# Minibinder mutations against a dinitrogenase iron-molybdenum cofactor biosynthesis domain-containing protein

Target sequence: MKILVTTEGENLQAQLDVRFGRAKNFLVYSTDTMKWNIVDNQDNQDAGHGAGVSSAQKVVDLGVTAVVSGHFGPKAYEVLSAAKIMMFSTSDCTVEEAIDRHRNGKLPLVTTPKEPQSH

Starting binder sequence: SPNARLTPAEIAERVAFLRTFVQDAREALRRRPGWAEGVADYFTSVVRNLVRRGRGRITAEDRAELRTIASDLRRLAAANGVVSDEALRLLR

The two are predicted to dock like this:
Amino acid sequence: MKILVTTEGENLQAQLDVRFGRAKNFLVYSTDTMKWNIVDNQDNQDAGHGAGVSSAQKVVDLGVTAVVSGHFGPKAYEVLSAAKIMMFSTSDCTVEEAIDRHRNGKLPLVTTPKEPQSH
Amino acid sequence: SPNARLTPAEIAERVAFLRTFVQDAREALRRRPGWAEGVADYFTSVVRNLVRRGRGRITAEDRAELRTIASDLRRLAAANGVVSDEALRLLR
């Protein structure tokens, strides 16, 4: 399985970035080989509208089966879910800790956007 | 360590997670049937990790519950066109 973790940094010891759409980097991790690489997302970090959709489309193109982050906006959620990408939320951890939490069944599946749409 | 042997409390937490995961997956698959293969593969991976790291400490009660949960996941996957038997094989 290939999973993606949003991060501020460039290695497994870097902090999880809880902002999916505006995350600085994506860490792509293979659970089968334990190898990983960094994908730059800085174009979306400071973007105005559409950062969530743009980030989600980039993730779709990477061919991952799951994303671990903190918060998914409604439009990012729709793009990722339509592409058959599962979403998991966590916070206050390193990338390595987030991967461990996901692997060991400690992170709930994100089934809907958490925030009300009509407010 | 990611390979450390699980405590009884950690095993109970994994059983509770898998129960909740199947409930969440049922809801998610109503809207996104195409998730069925990924859902089944992830469930199986968590079961495989639990069986490996919980070896010798999984009680008969926990094993029976895990087999019930895995049967539920298998039926859910089959309703969405996915065959998923490996978790039940791991729990025999």

All structures and effects on binding described here were computed predictions, and none was measured in a laboratory.

## Step 1: R31→K and V46→F

In the binder, R31 on helix 1 grazed target T111 and T112, while V46 on helix 2 rested against target G105. Following these mutations, the complex was predicted to be much less stable, and the starting design remained the parent sequence.

K31 made no lasting contact. F46 covered target N104 and G105, but binder R14 lost its hydrogen bond to the N104 backbone. The ring may have been too bulky beside this target loop.

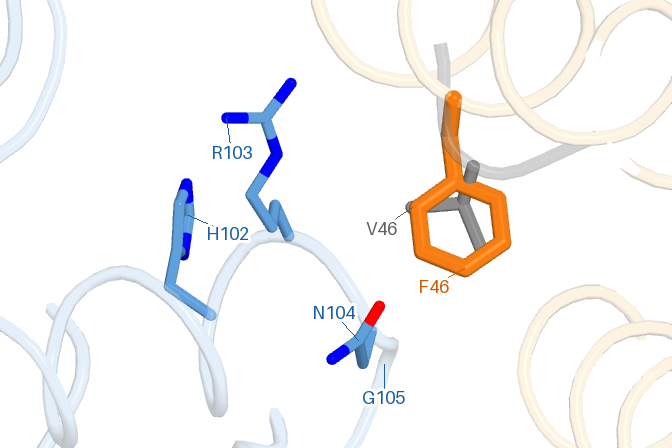
V46→F beside target H102 to G105, with the old side chain in gray, the new one in orange and target residues in blue. Throughout, dashed lines are the polar contacts of just the one model drawn; the discussion ignores those that don't recur across predictions.

## Step 2: A28→L and R31→K

Binder A28 on helix 1 lightly touched target L109 and T111, near R31 and its faint contacts. Predicted binding strength for the variant was lower than for the parent sequence, which was kept.

L28 only brushed target L109, K31 had no steady partner, and binder W35 lost contact with L109. The longer leucine possibly disturbed nearby packing.

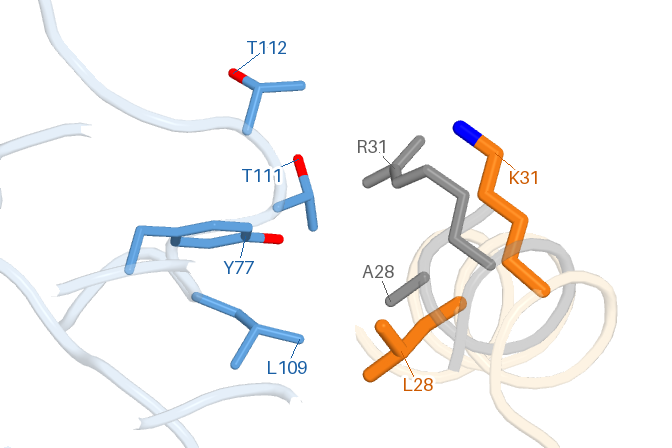
A28→L and R31→K with target Y77, L109, T111 and T112.

## Step 3: R14→K and Y42→E

Binder R14 on helix 1 hydrogen-bonded to the side chain and backbone of target N104. Y42 on helix 2 lay against target F88 and H102 and bonded to the H102 backbone. In predicted binding, the parent sequence held a large advantage and was retained.

The variant could not be placed reliably on the target. Putting a charge where an aromatic ring had met F88 was a plausible cause, though R14→K may have contributed.

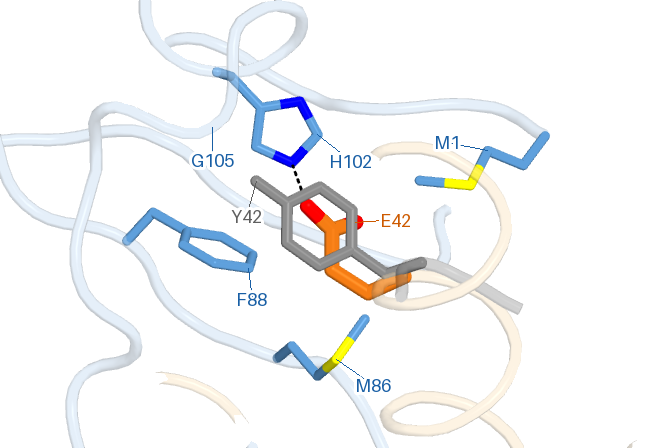
Y42→E with target M86, F88 and H102.

## Step 4: D24→L and R31→S

On binder helix 1, D24 sat against target T111, which R31 only skimmed. With both replaced, the modelled complex was far less stable, and the pair was dropped.

Neither new residue kept a steady contact. Leucine may have suited the polar threonine less well than aspartate, but so small a contact change hardly explained the size of the loss.

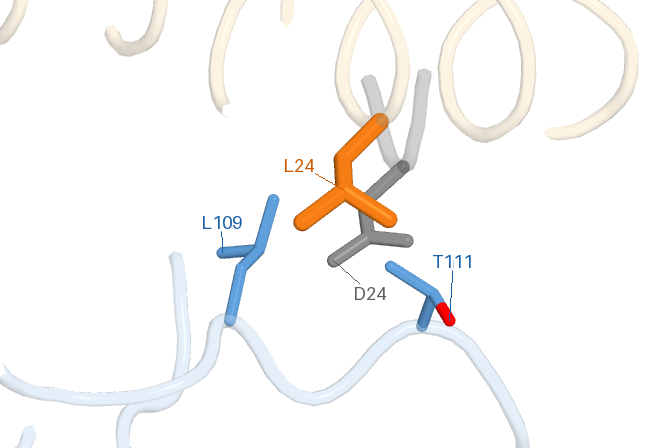
D24→L with target L109 and T111.

## Step 5: F17→Y and G34→H

Binder F17 on helix 1 lay along target G105, K106 and L107, and G34 on helix 2 grazed target K84. Computed binding strength seemed level with the parent sequence, which stayed in place.

Y17 kept the ring's contacts and hydrogen-bonded to the target L107 backbone. H34 met target K84 and bonded to the S81 backbone, while binder W35 lost target I85. The new bonds perhaps only repaid the cost of taking polar groups out of water.

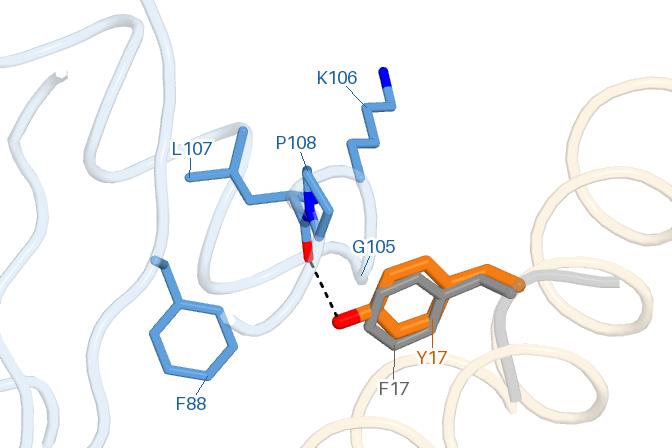
F17→Y with target F88 and G105 to P108.

## Step 6: R31→E and R53→K

Binder R31 was marginally in contact with target T111 and T112, and R53 on helix 2 hydrogen-bonded to target N104. The predicted binding comparison was roughly a tie, leaving the parent sequence unchanged.

K53 preserved the bond, and E31 had no regular partner. Tolerance of a charge reversal suggested that position 31 mattered little, and that the losses in steps 1, 2 and 4 owed more to the accompanying mutations.

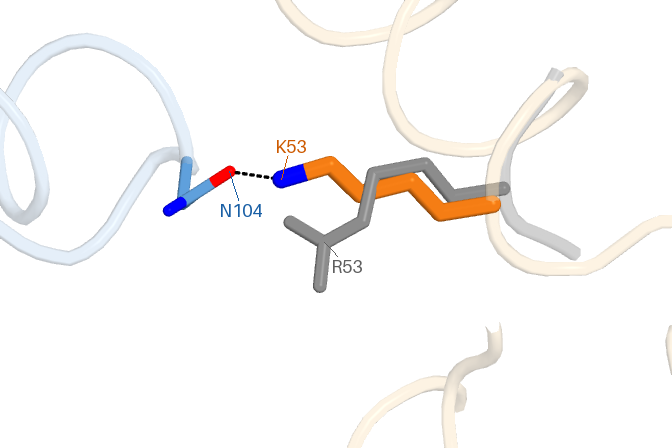
R53→K with target N104.

## Step 7: R14→E and V46→E

Binder R14 and V46 contacted target N104 and G105, respectively. After both became glutamate, the complex was predicted to be much less stable, and neither change was kept.

No dependable binding arrangement emerged. Glutamate could not donate hydrogen bonds as arginine had, and burying a carboxylate against the target's glycine was probably costly.

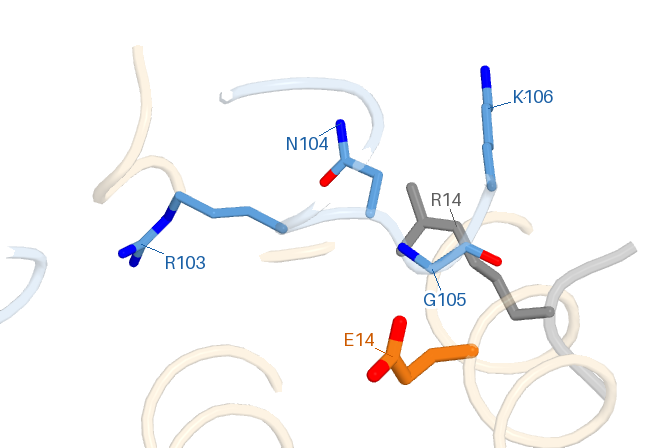
R14→E with target R103 to K106.

## Step 8: A28→E and G34→A

Binder A28 made glancing contact with target L109 and T111, as G34 did with target K84. The variant's expected binding strength was far below that of the parent sequence, so it was discarded.

E28 lay against target T111 and hydrogen-bonded to the T112 backbone, and A34 met K84. Binder F21, however, lost target L109, a hydrophobic contact that may have been worth more than these additions.

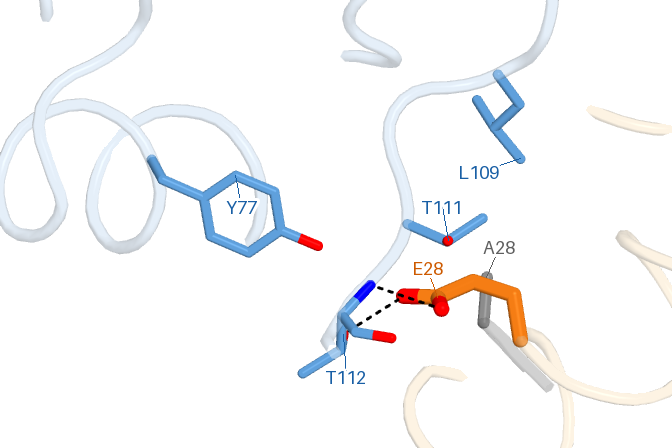
A28→E with target Y77, L109, T111 and T112.

## Step 9: Y42→R and R53→F

Binder Y42 leaned on target F88 and H102, and R53 bonded to target N104. Modelled binding strongly favored the parent sequence, which carried on.

The variant's position on the target was uncertain. Losing the ring at 42, the hydrogen-bond donor at 53, or both could have been responsible.

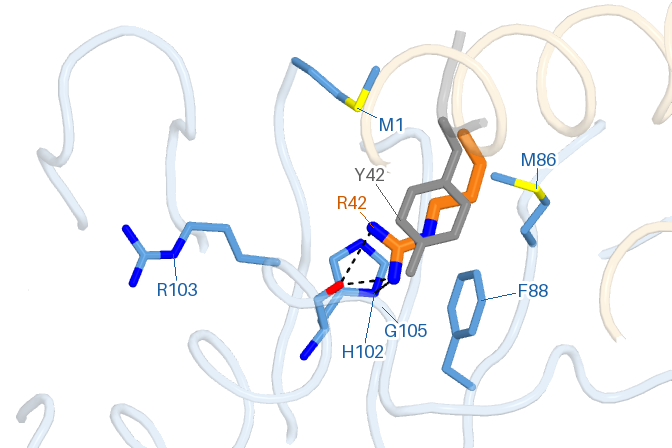
Y42→R with target M86, F88, H102 and R103.

## Step 10: F21→M and V46→S

Binder F21 on helix 1 pressed against target L109, and V46 against target G105. Following the mutations, the computed complex was less stable, and both were set aside.

M21 merely grazed G105, while S46 touched it and bonded to its backbone. The binder shifted, with R14 gaining target K106 but losing part of its hold on N104, and F17 trading target G105 for P108. The new bond apparently did not offset the lost hydrophobic packing.

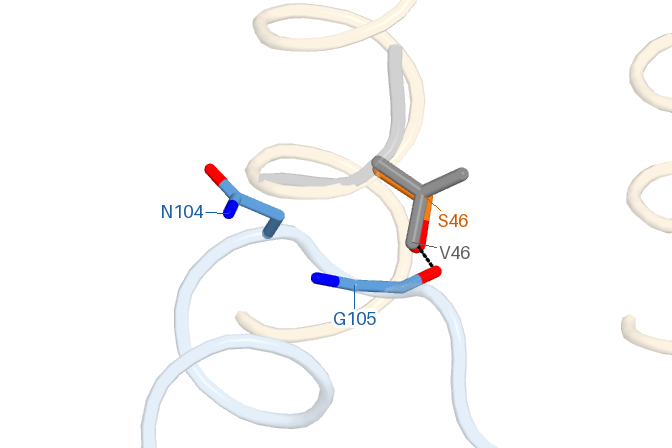
V46→S with target N104 and G105, the old binder superimposed on the new pose.

## Step 11: R14→M and F17→N

Binder R14 hydrogen-bonded to target N104, and F17 spanned target G105 to L107. Predicted binding strength was higher for the variant, which became the parent sequence.

M14 rested on N104 and N17 on G105. Although these positions now touched less of the target, binder F21 gained target F88 and binder N49 bonded to N104. Smaller side chains may have let the helices settle more favorably, but neither mutation was tested alone.

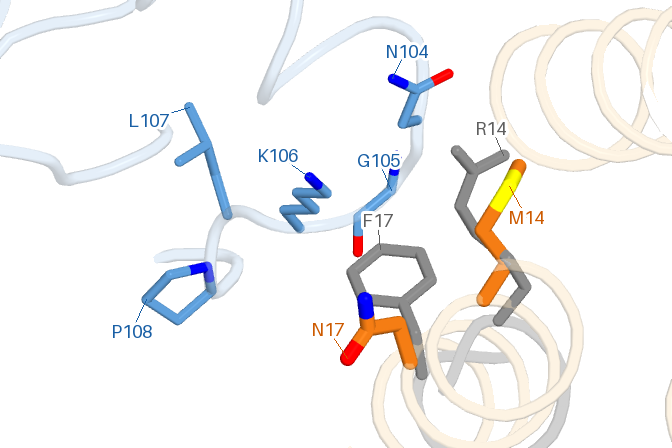
R14→M and F17→N with target N104 to P108.

## Step 12: M14→N and V46→W

Binder M14 lay against target N104, and V46 against target G105. The predicted advantage in binding went to the parent sequence by a wide margin, so it was kept.

N14 hydrogen-bonded to N104, and W46 covered N104 and G105 while bonding to the target R103 backbone. Yet binder F21 lost both target F88 and L109. As in step 1, a large ring at 46 may have pushed the binder out of position.

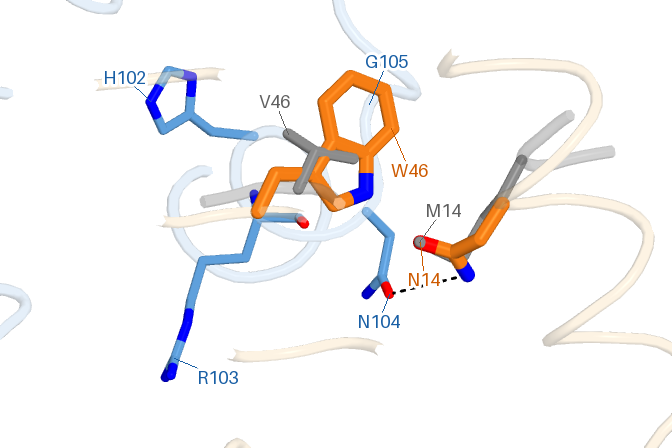
M14→N and V46→W with target H102 to G105.

## Step 13: Y42→R and S45→K

Binder Y42 now contacted target M1, M86, F88 and H102, while S45, one turn along, brushed M1. With these mutations the modelled complex was much less stable, and they were not carried forward.

R42 kept most of the tyrosine's partners, and K45 formed a salt bridge with target D32, but binder F21 lost target F88. A flexible, charged side chain was probably a poor substitute for the ring on this largely nonpolar patch.

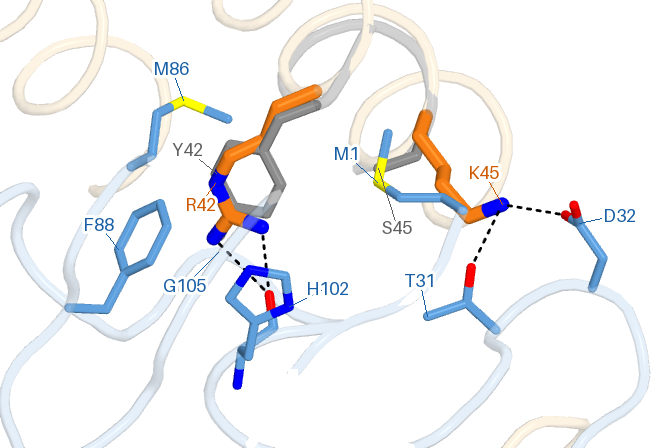
Y42→R and S45→K with target M1, D32, M86, F88 and H102.

## Step 14: F21→Y and A28→K

Binder F21 sat against target F88 and L109, and A28 skimmed target L109 and T111. Computed binding strength was far lower than for the parent sequence, which remained.

Y21 kept L109 but exchanged F88 for target M86. K28 reached L109 and bonded to the target V110 backbone. A hydroxyl in a hydrophobic site, a long side chain at 28, or both may have been unfavorable.

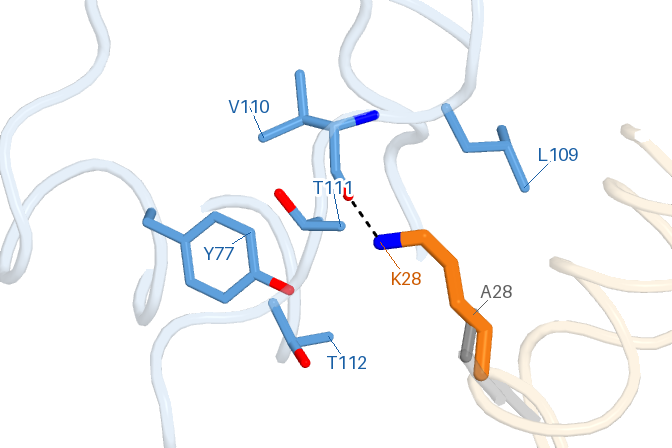
A28→K with target Y77 and L109 to T112.

## Step 15: E13→D and Y42→Q

Binder E13 on helix 1 scarcely reached target K106, whereas Y42 occupied the patch around target F88 and H102. In predicted binding, the parent sequence came out far ahead and was retained.

D13 made no stable contact. Q42 bonded to the H102 side chain instead of its backbone and no longer met target M1, while binder F21 lost target L109. Even a neutral replacement thus appeared unable to stand in for the ring.

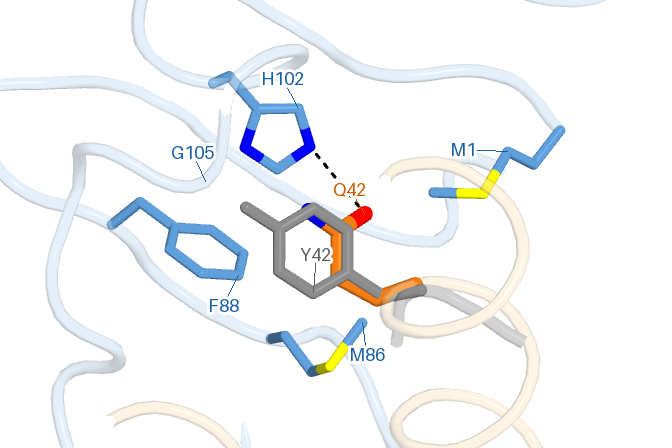
Y42→Q with target M1, M86, F88 and H102.

## Step 16: R32→H and W35→F

R32, in the binder loop between helices 1 and 2, formed a salt bridge with target E78 and a hydrogen bond with S81. Binder W35 bonded to the S81 backbone and touched target S81, K84 to M87, and L109. Following the mutations, the complex was predicted to be more stable, and the variant became the parent sequence.

H32 lay against target Y77 and S81 and hydrogen-bonded to Y77. F35 retained S81 and K84 to M86. Elsewhere, binder N17 gained target K106 and a bond to the N104 backbone, and binder P2 met target R103. The compact pair may have improved the overall fit, though their contributions could not be separated.

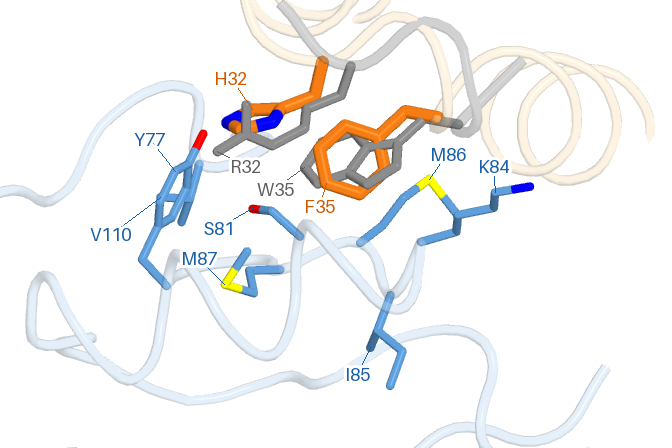
R32→H and W35→F with target Y77, S81 and K84 to M87.

## Step 17: E27→M and A28→V

On binder helix 1, E27 rested on target T111, and A28 lightly touched target L109 and T111. Expected binding strength seemed level with the parent sequence, which was kept.

M27 held on to T111, and V28 sat more firmly on both residues, but binder N17 lost target K106 and its bond to the N104 backbone. Gains and losses plausibly cancelled.

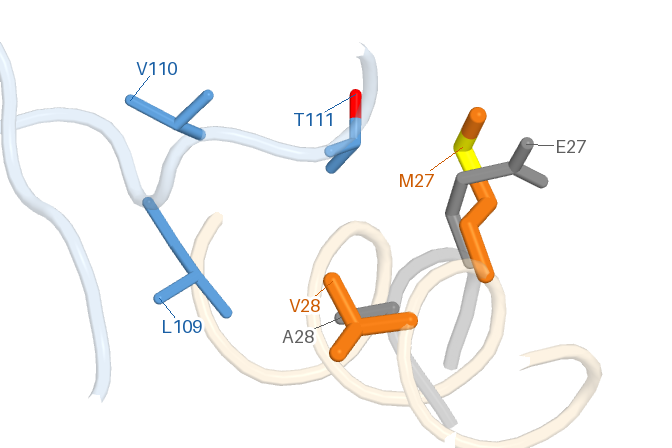
E27→M and A28→V with target L109, V110 and T111.

## Step 18: E13→Y and A28→R

Binder E13 grazed target K106, and A28 grazed target L109 and T111. The advantage in modelled binding went to the parent sequence, and the variant was dropped.

Y13 lay on K106, and R28 hydrogen-bonded to target Y77 and S81. Binder N17, however, lost its contacts with target N104 to K106. Either larger side chain could have lifted that part of helix 1 off the loop.

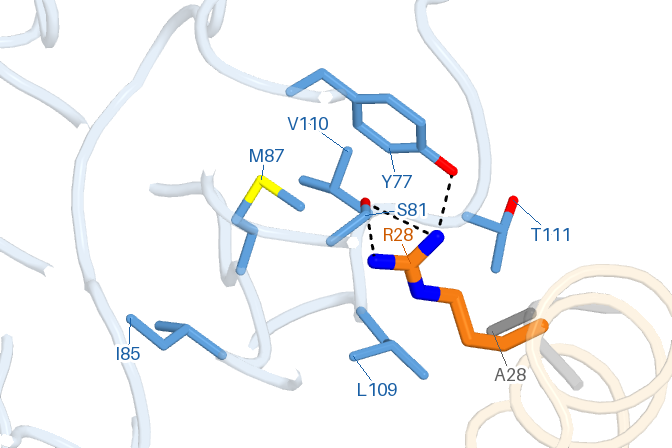
A28→R with target Y77, S81, L109 and T111.

## Final design and target preferences

The best design came from step 16 and carried R14→M, F17→N, R32→H and W35→F. It was predicted to bind far better than the starting design, with a confidently modelled interface.

Final binder sequence: SPNARLTPAEIAEMVANLRTFVQDAREALRRHPGFAEGVADYFTSVVRNLVRRGRGRITAEDRAELRTIASDLRRLAAANGVVSDEALRLLR

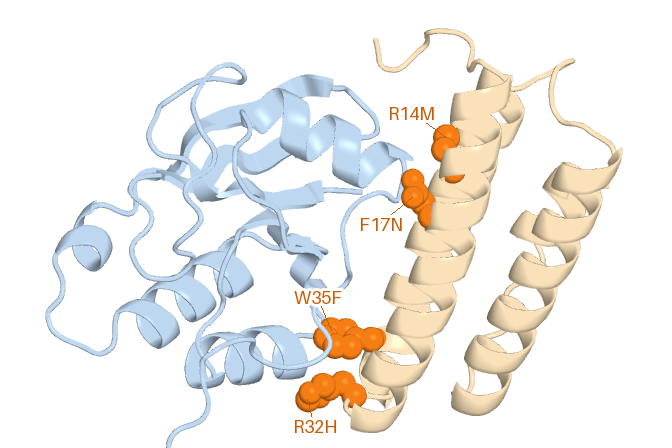
The final complex, with the target in pale blue, the binder in pale orange and side chains that differ from the start as orange spheres.

The predictions favored an aromatic core, with binder Y42 against target F88 and H102 and binder F21 against target F88 and L109. Along the target's N104 to K106 loop, they favored moderately sized binder residues (M14, N17 and V46), with hydrogen bonds from N49 and from arginine or lysine at 53. Binder H32 and F35 suited the target surface from Y77 to M86. Near target L109 and T111, the preferred designs kept D24 and a small alanine or valine at 28, while position 31 seemed permissive.

The predictions disfavored non-aromatic polar or charged residues at 42, methionine or tyrosine at 21, large rings or polar groups at 46, and long side chains at 28. Because mutations came in pairs, these preferences remained inferences. Added hydrogen bonds or salt bridges did not improve predicted binding when the packing of binder F21 was disrupted.